# Side-chain replacements in a minibinder against a Slackia dinitrogenase iron-molybdenum cofactor protein

The starting design was a 64-residue minibinder that set its second and third helices against a mostly helical patch on the target, a dinitrogenase iron-molybdenum cofactor protein from Slackia. All structures and outcomes here were computed, and none was measured.

Target sequence: MTETIAIPYDNGNIDQHFGHAAQYKIYDVENGAITASRVIEDEGEGHARKIATMLGLGVTTVICGGIGMPAIEGMQKKDVEIYTSISGDADEAVKKYLSGDLPHIIKGHTHGAGGCHHEH

Starting binder: MSYEEFKEEMKREFPPEQREYIDEFMEELAREFGKRLLEEVAEDLFPEFVEDFLEYYRRKKAAQ

Here is the predicted structure of the unmutated complex.
Amino acid sequence: MTETIAIPYDNGNIDQHFGHAAQYKIYDVENGAITASRVIEDEGEGHARKIATMLGLGVTTVICGGIGMPAIEGMQKKDVEIYTSISGDADEAVKKYLSGDLPHIIKGHTHGAGGCHHEH
Amino acid sequence: MSYEEFKEEMKREFPPEQREYIDEFMEELAREFGKRLLEEVAEDLFPEFVEDFLEYYRRKKAAQ
């Protein structure tokens, strides 16, 4: 079984902003073992463009910190598994994922329910 | 859906005066990602592509 894991990346750690991360670390996994990893640059912004980038790289799983609900929904529609609210060392998160010890949290940013009309 | 169908659906979301900007936007996407990938994601990510175009269009207007 092969998997490709992407993590928004910042100097060894999981970048907490999926849609604005300038780098991603890509892990190739075969039969539960990491066979290669690399860091890529991606200055593109926007949910559709980021998701398209992940799919073009063959990503099957995303492990991230903060992320918007539209990106979560878009990835789920394309059968990309997603783990959210994860922080810390990216390599350690992948190891926990592979051992079954990474919390499976799917939580994204949404607009406030009351709809405070506040332009910025 | 095919790339041409995707482009036509995008054009239907916006007034005629914006449609040449749709062509530009779609050509940039095809150059960056390839038509095959766009065809794979078009239906599932259509609302997100509409939002991405709106931002593209606003930037183009602000530059003029």
């Amino acid at each position: 079984m092969t998997e490709t894991i992407a993590i928004p990346y910042d100097n060894g750690n999981i970048d907490q902003h999926f849609g604005h991360a300038a780098q991603y670390k890509i892990y190739d996994v075969e039969n539960g073992a990491i066979t290669a990893s690399r860091v890529i640059e991606d200055e593109g912004e926007g949910h559709a463009r980021k998701i398209a980038t992940m799919l073009g790289l063959g990503v099957t799983t995303v492990i991230c910190g903060g992320i918007g609900m539209p990106a979560i929904e878009g990835m789920q529609k394309k059968d990309v598994e997603i783990y959210t609210s994860i922080s810390g060392d990216a390599d350690e998160a992948v190891k926990k994922y592979l051992s079954g010890d990474l919390p499976h949290i799917i939580k994204g940013h949404t607009h406030g329910a009351g709809g405070c009309h506040h332009e910025h | 859906m095919s790339y041409e169908e995707f482009k036509e659906e995008m054009k239907r979301e916006f007034p005629p005066e914006q449609r040449e900007y749709i062509d530009e936007f779609m050509e940039e996407l095809a150059r960056e990602f390839g038509k095959r990938l766009l065809e794979e994601v078009a239906e599932d990510l259509f609302p997100e592509f509409v939002e991405d175009f709106l931002e593209y269009y606003r930037r183009k207007k602000a530059a003029q």

On binder helix 2, L29 leaned on target R49, E32 formed a salt bridge with it, and F33 covered target R49, A52 and T53. On helix 3, L37 met target A52 and L55, E40 and D44 engaged the target's K77/K78 pair, and L45 rested against target I51 and G74. Further along, binder E48 and F49 touched target A48, and D52 lay against target G46 while hydrogen bonding to the backbone of target R49.

## E to W at position 32, F to Y at 33, L to I at 37

This triple mutant ranked lower than the starting design, the first baseline. The original residues had contacted target R49, A52, T53 and L55, but the mutant could not be placed reliably, so no single replacement could be blamed.

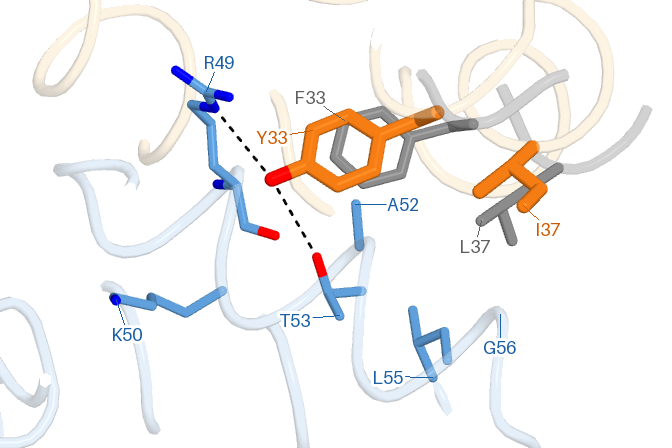
F to Y at 33 and L to I at 37 near target R49, A52, T53 and L55, with old side chains gray, new ones orange and target residues blue. Each close-up shows one of several predicted models, with close polar atoms joined by dashes; only those that persist from model to model count as bonds in the text.

## F to I at position 33, E to K at 40, F to G at 49

Together these were predicted to be harmful, and the binding mode became uncertain. They removed the rings lying against target A48, R49, A52 and T53 and put a positive charge near target K78. Any of these changes could have contributed.

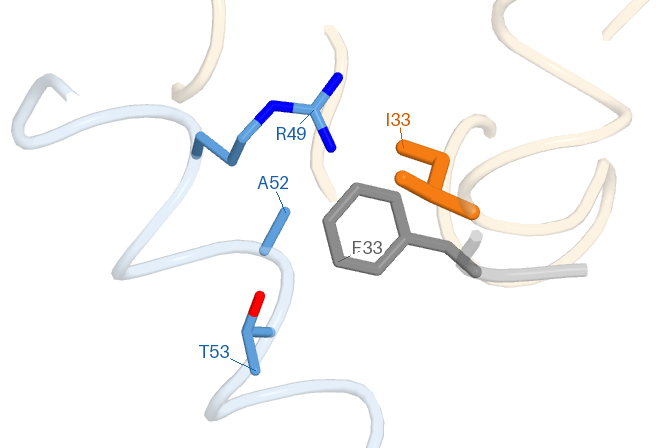
F to I at 33 beside target R49, A52 and T53.

## F to Y at position 33

Tyrosine alone underperformed in silico and gave no dependable pose. It added only a hydroxyl to the ring, so the space by target R49, A52 and T53 may not have suited a longer, more polar group.

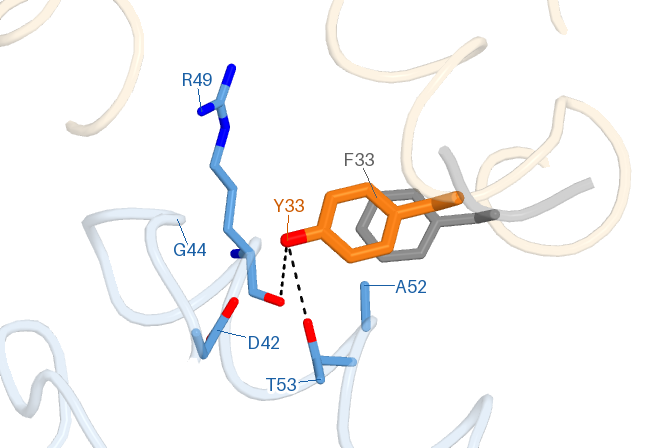
F to Y at 33 with target D42, G44, R49, A52 and T53.

## L to R at position 54

Predicted affinity rose, and this mutant became the baseline. Neither side chain kept a steady contact with the target, so the interface contacts did not explain the gain.

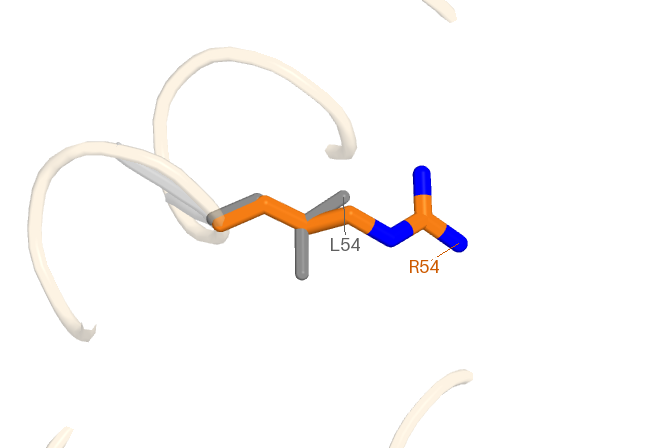
L to R at 54, with the old binder laid onto the new pose and no target residue near enough to draw.

## F to Q at position 33, L to M at 37, D to W at 44

Predicted affinity fell sharply, and the complex was no longer well defined. The replacements took away both the F33 ring and the charge that paired D44 with target K78, so their effects could not be separated.

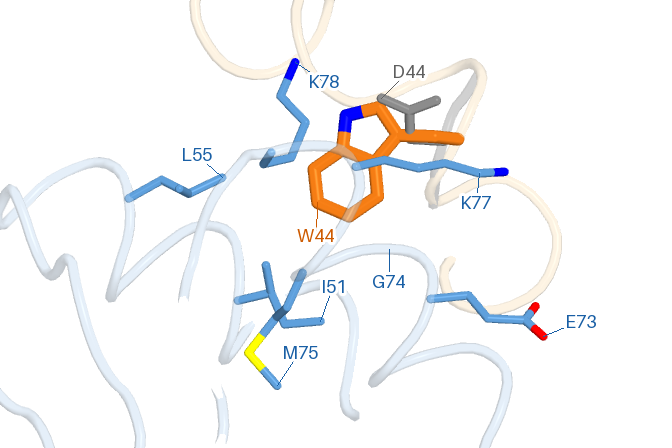
D to W at 44, laid onto the earlier pose, near target G74, K77 and K78.

## D to Q at position 52

This mutant ranked far lower and had no trustworthy pose. In the baseline, D52 hydrogen bonded to the backbone of target H47, A48 and R49, at the start of a helix. A short carboxylate suits the exposed NH groups at such a site, and the longer, neutral glutamine probably could not cap the helix as well.

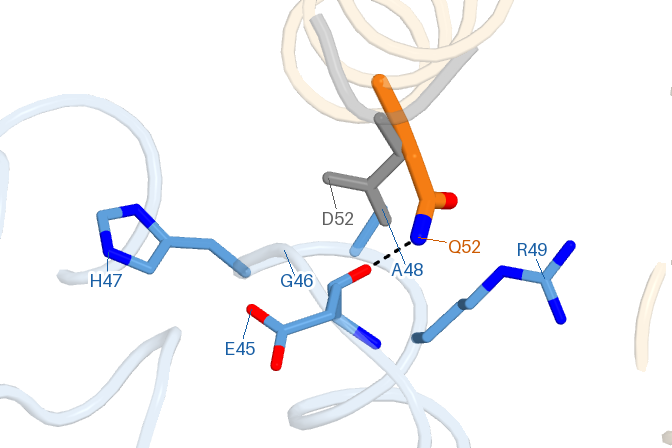
D to Q at 52 beside target E45 through R49.

## E to A at position 55

The replacement was predicted to be harmless but brought no gain, so it was not kept. That was consistent with neither residue touching the target steadily.

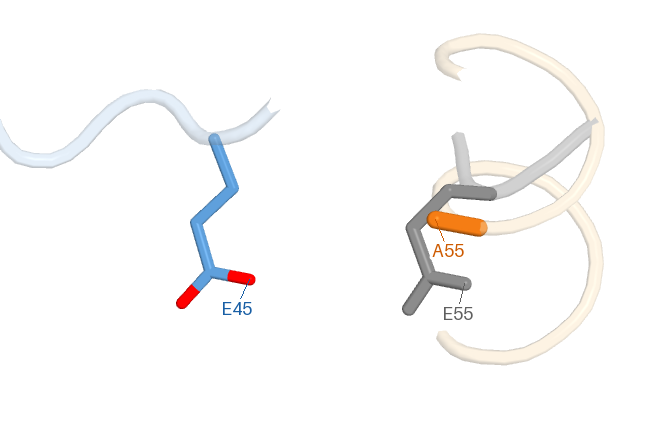
E to A at 55 with target E45.

## V to Q at position 41

Predicted affinity decreased greatly, and the binder's placement became doubtful. V41 had only grazed target L55 and K78, which hardly explained so large a loss. A longer polar group may have disturbed packing there or within the binder.

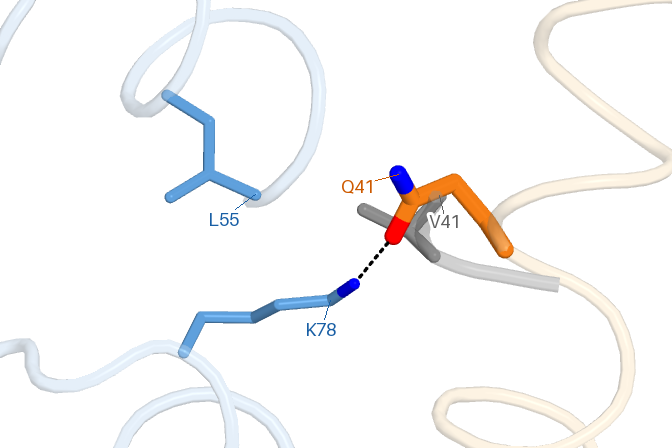
V to Q at 41 near target L55 and K78.

## L to W at position 37

Tryptophan was predicted to be very harmful. L37 had brushed target A52, L55 and G56, and an indole may have been too bulky so close to that helix, though there was no reliable pose to confirm it.

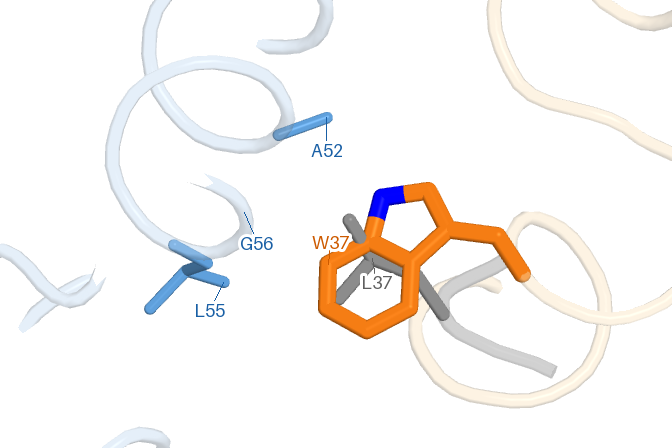
L to W at 37 facing target A52, L55 and G56.

## L to M at position 45

The mutant ranked lower, with its position on the target unresolved. Branched leucine had fitted against target I51 and G74, and the more flexible methionine perhaps filled that space less well.

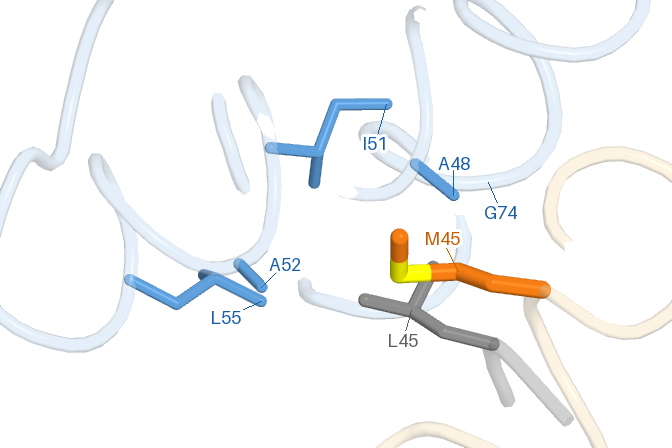
L to M at 45 among target A48, I51, A52, L55 and G74.

## E to D at position 32, F to I at 33, F to Y at 49

This combination underperformed badly in silico and yielded no clear binding mode. It shortened the acid paired with target R49, removed the neighbouring ring and added a hydroxyl to the ring touching target A48. The share of each was unknown.

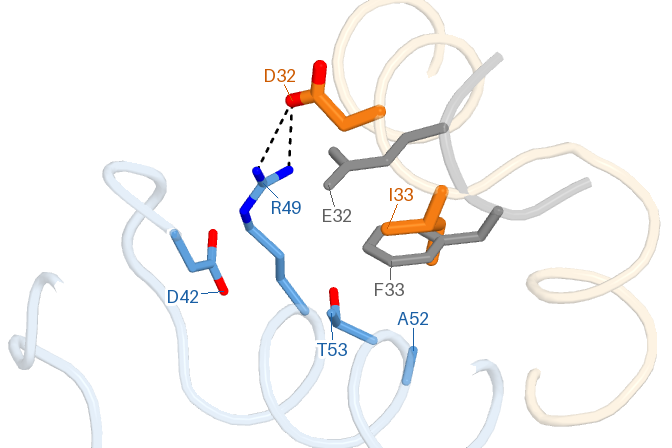
E to D at 32 and F to I at 33 with target D42, R49, A52 and T53.

## E to L at position 48

Predicted affinity increased greatly, and L48 joined R54 in the baseline. Both glutamate and leucine lay against target A48, P70 and A71. Those partners are all nonpolar, so leucine probably covered them without the cost of stripping water from a charge. A replacement can thus matter a great deal while its contact partners stay the same.

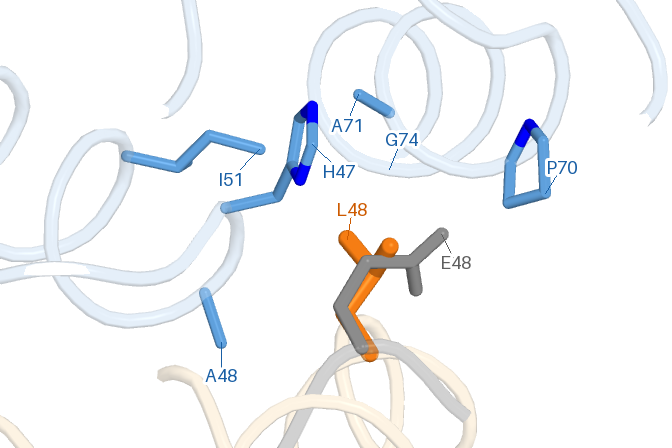
E to L at 48 against target A48, P70 and A71.

## L to W at position 37, D to E at 44, L to G at 48

The mutant ranked lower than the new baseline, and its pose shifted. W37 met target L55 and G56 and hydrogen bonded to the backbone of target A52, which binder L45 now also touched. E44 kept the salt bridge to target K78. G48, however, scarcely reached target A48 and P70, so losing the leucine plausibly hurt, as the bulk at 37 may have too.

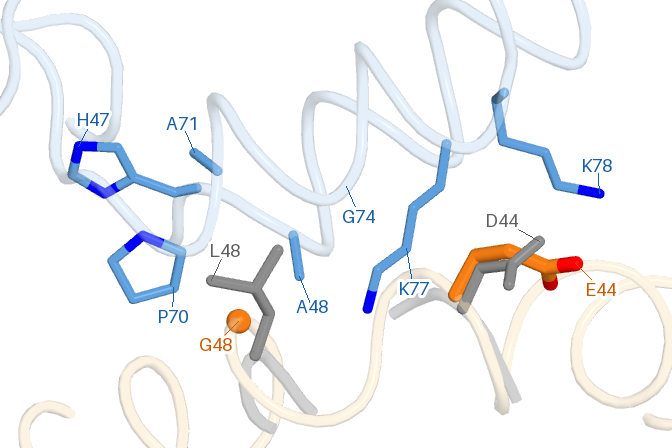
D to E at 44 and L to G at 48 with target A48, P70, A71, K77 and K78.

## E to L at position 32

Predicted affinity was about unchanged, and the baseline stood. Leucine gave up the salt bridge and only skimmed target R49. E32 had also been close to the like-charged target D42, so losing an attraction and a repulsion together may have evened out.

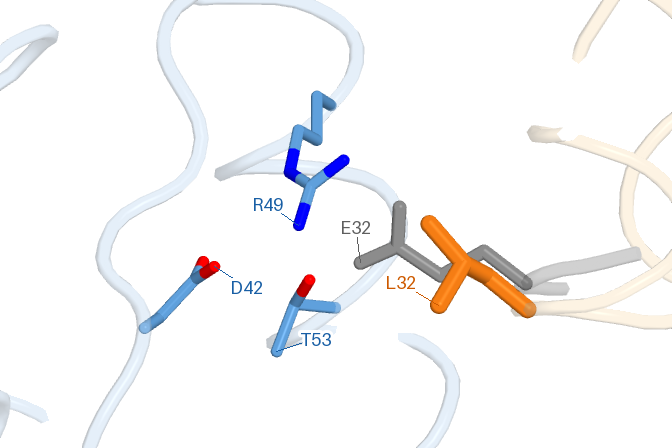
E to L at 32 near target D42, R49 and T53.

## L to A at position 48

Predicted affinity fell. Alanine still touched target A48 and P70 but no longer reached A71, suggesting that this patch needed a nonpolar side chain large enough to cover it.

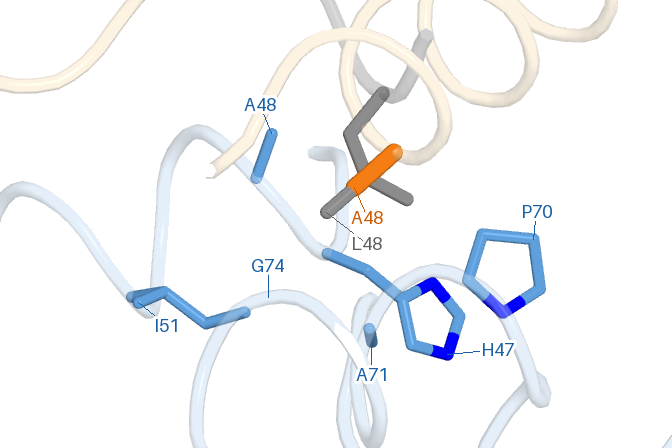
L to A at 48 against target A48, P70 and A71.

## F to V at position 33, E to Y at 40, D to A at 44

This mutant outperformed the baseline in silico, and all three replacements were carried forward. Y40 kept the backbone hydrogen bond to target K78 and added packing against that lysine. A44 stayed against target K77 and K78 without the salt bridge.

V33 made only light contact with target R49 and T53, while binder E32 gained packing with target R49 and L37 settled onto target A52 and G56. The smaller side chains may have let the helices sit closer, but no replacement was tested alone.

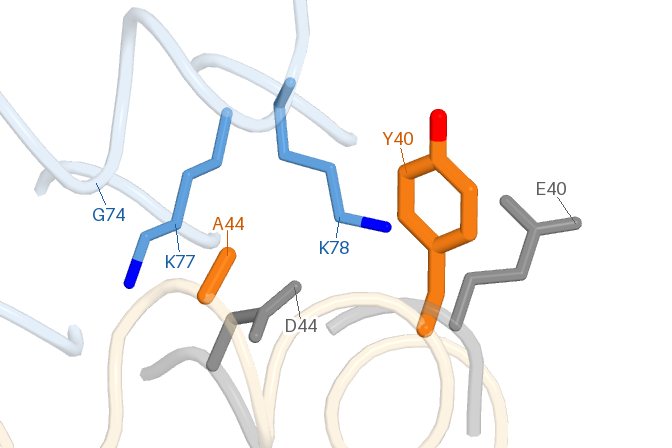
E to Y at 40 and D to A at 44 beside target G74, K77 and K78.

## L to Y at position 37

The mutant ranked far lower. Tyrosine kept the contacts with target A52 and G56, added L55 and hydrogen bonded to the backbone of target L55 and G56, while binder V33 gained target A52. These contacts did not explain the loss, although it matched the poor showing of tryptophan here.

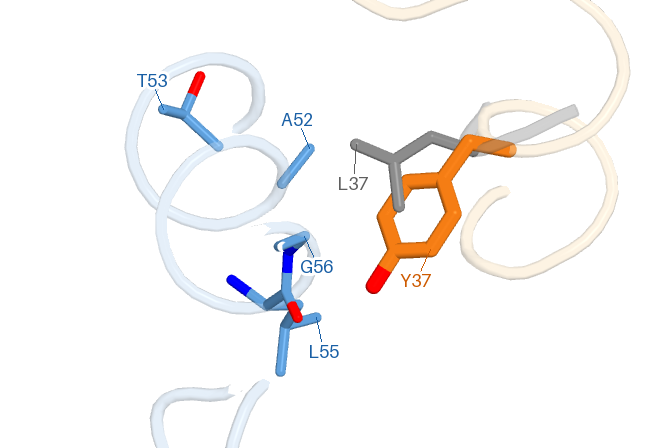
L to Y at 37 facing target A52, T53, L55 and G56.

## V to W at position 33

Predicted affinity decreased steeply. W33 lay against target R49 and A52 and hydrogen bonded to T53, but binder E32, L37 and L45 lost their packing with target R49, A52 and A48, respectively. The large ring seemed to make its contacts at the expense of its neighbours.

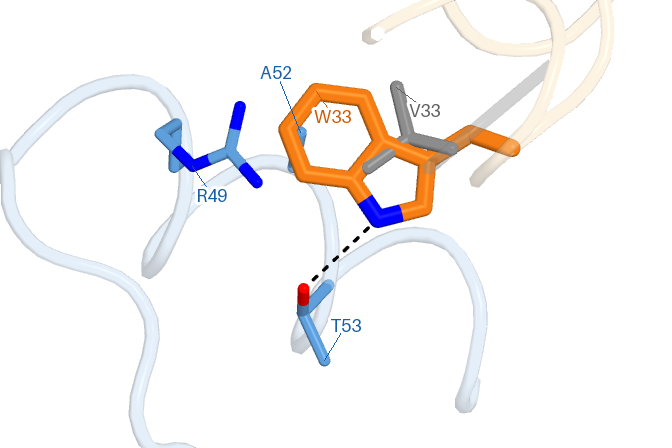
V to W at 33 beside target R49, A52 and T53.

## L to E at position 29, F to Y at 49, D to L at 52

These replacements were predicted to be very harmful, leaving no credible pose. L29 and F49 had touched target R49 and A48, and both positions became more polar. Leucine also could not reproduce the hydrogen bonds from D52 to the backbone of target H47 and A48, a likely contributor given the glutamine result.

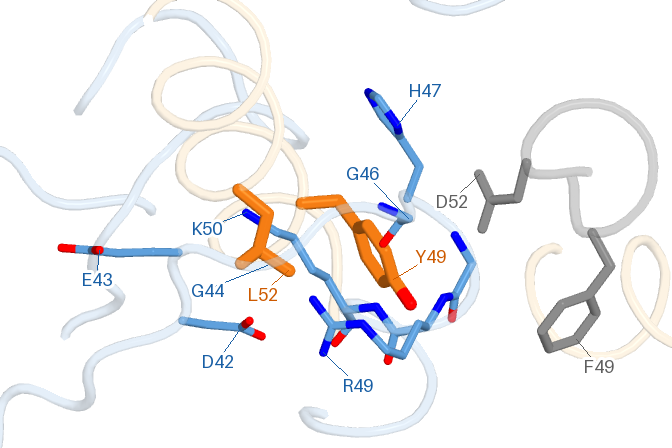
F to Y at 49 and D to L at 52, laid onto the earlier pose, near target G46, H47, A48 and R49.

## The final design: V33, Y40, A44, L48 and R54

The best design carried F to V at position 33, E to Y at 40, D to A at 44, E to L at 48 and L to R at 54. It ranked far higher than the start, and its confidently predicted interface also included a salt bridge from binder R59 to target E45.

Final binder: MSYEEFKEEMKREFPPEQREYIDEFMEELAREVGKRLLEYVAEALFPLFVEDFREYYRRKKAAQ

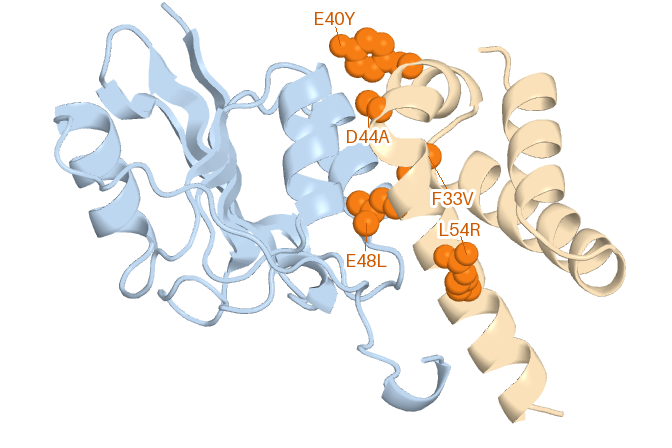
The final complex, with the target pale blue, the binder pale orange and side chains that differ from the start as orange spheres.

## What this target wants from a binder

The predictions favored a substantial nonpolar side chain at binder position 48, with leucine covering target A48, P70 and A71, and an aspartate at 52 to cap the target helix at H47 and A48. They also favored leucine at 45, against target I51 and G74, and at 37, against target A52 and G56. V33, Y40 and A44 were favored as a set, and R54 helped without a steady contact. Binder L29 and F49 stayed against target R49 and A48, but were never varied alone.

The choices to avoid were tyrosine or tryptophan at 33 or 37, glutamine at 41 or 52, methionine at 45, and an acidic or very small residue at 48. The salt bridges from 32 and 44 appeared dispensable, and extra contacts from a larger side chain were no guarantee of higher predicted affinity.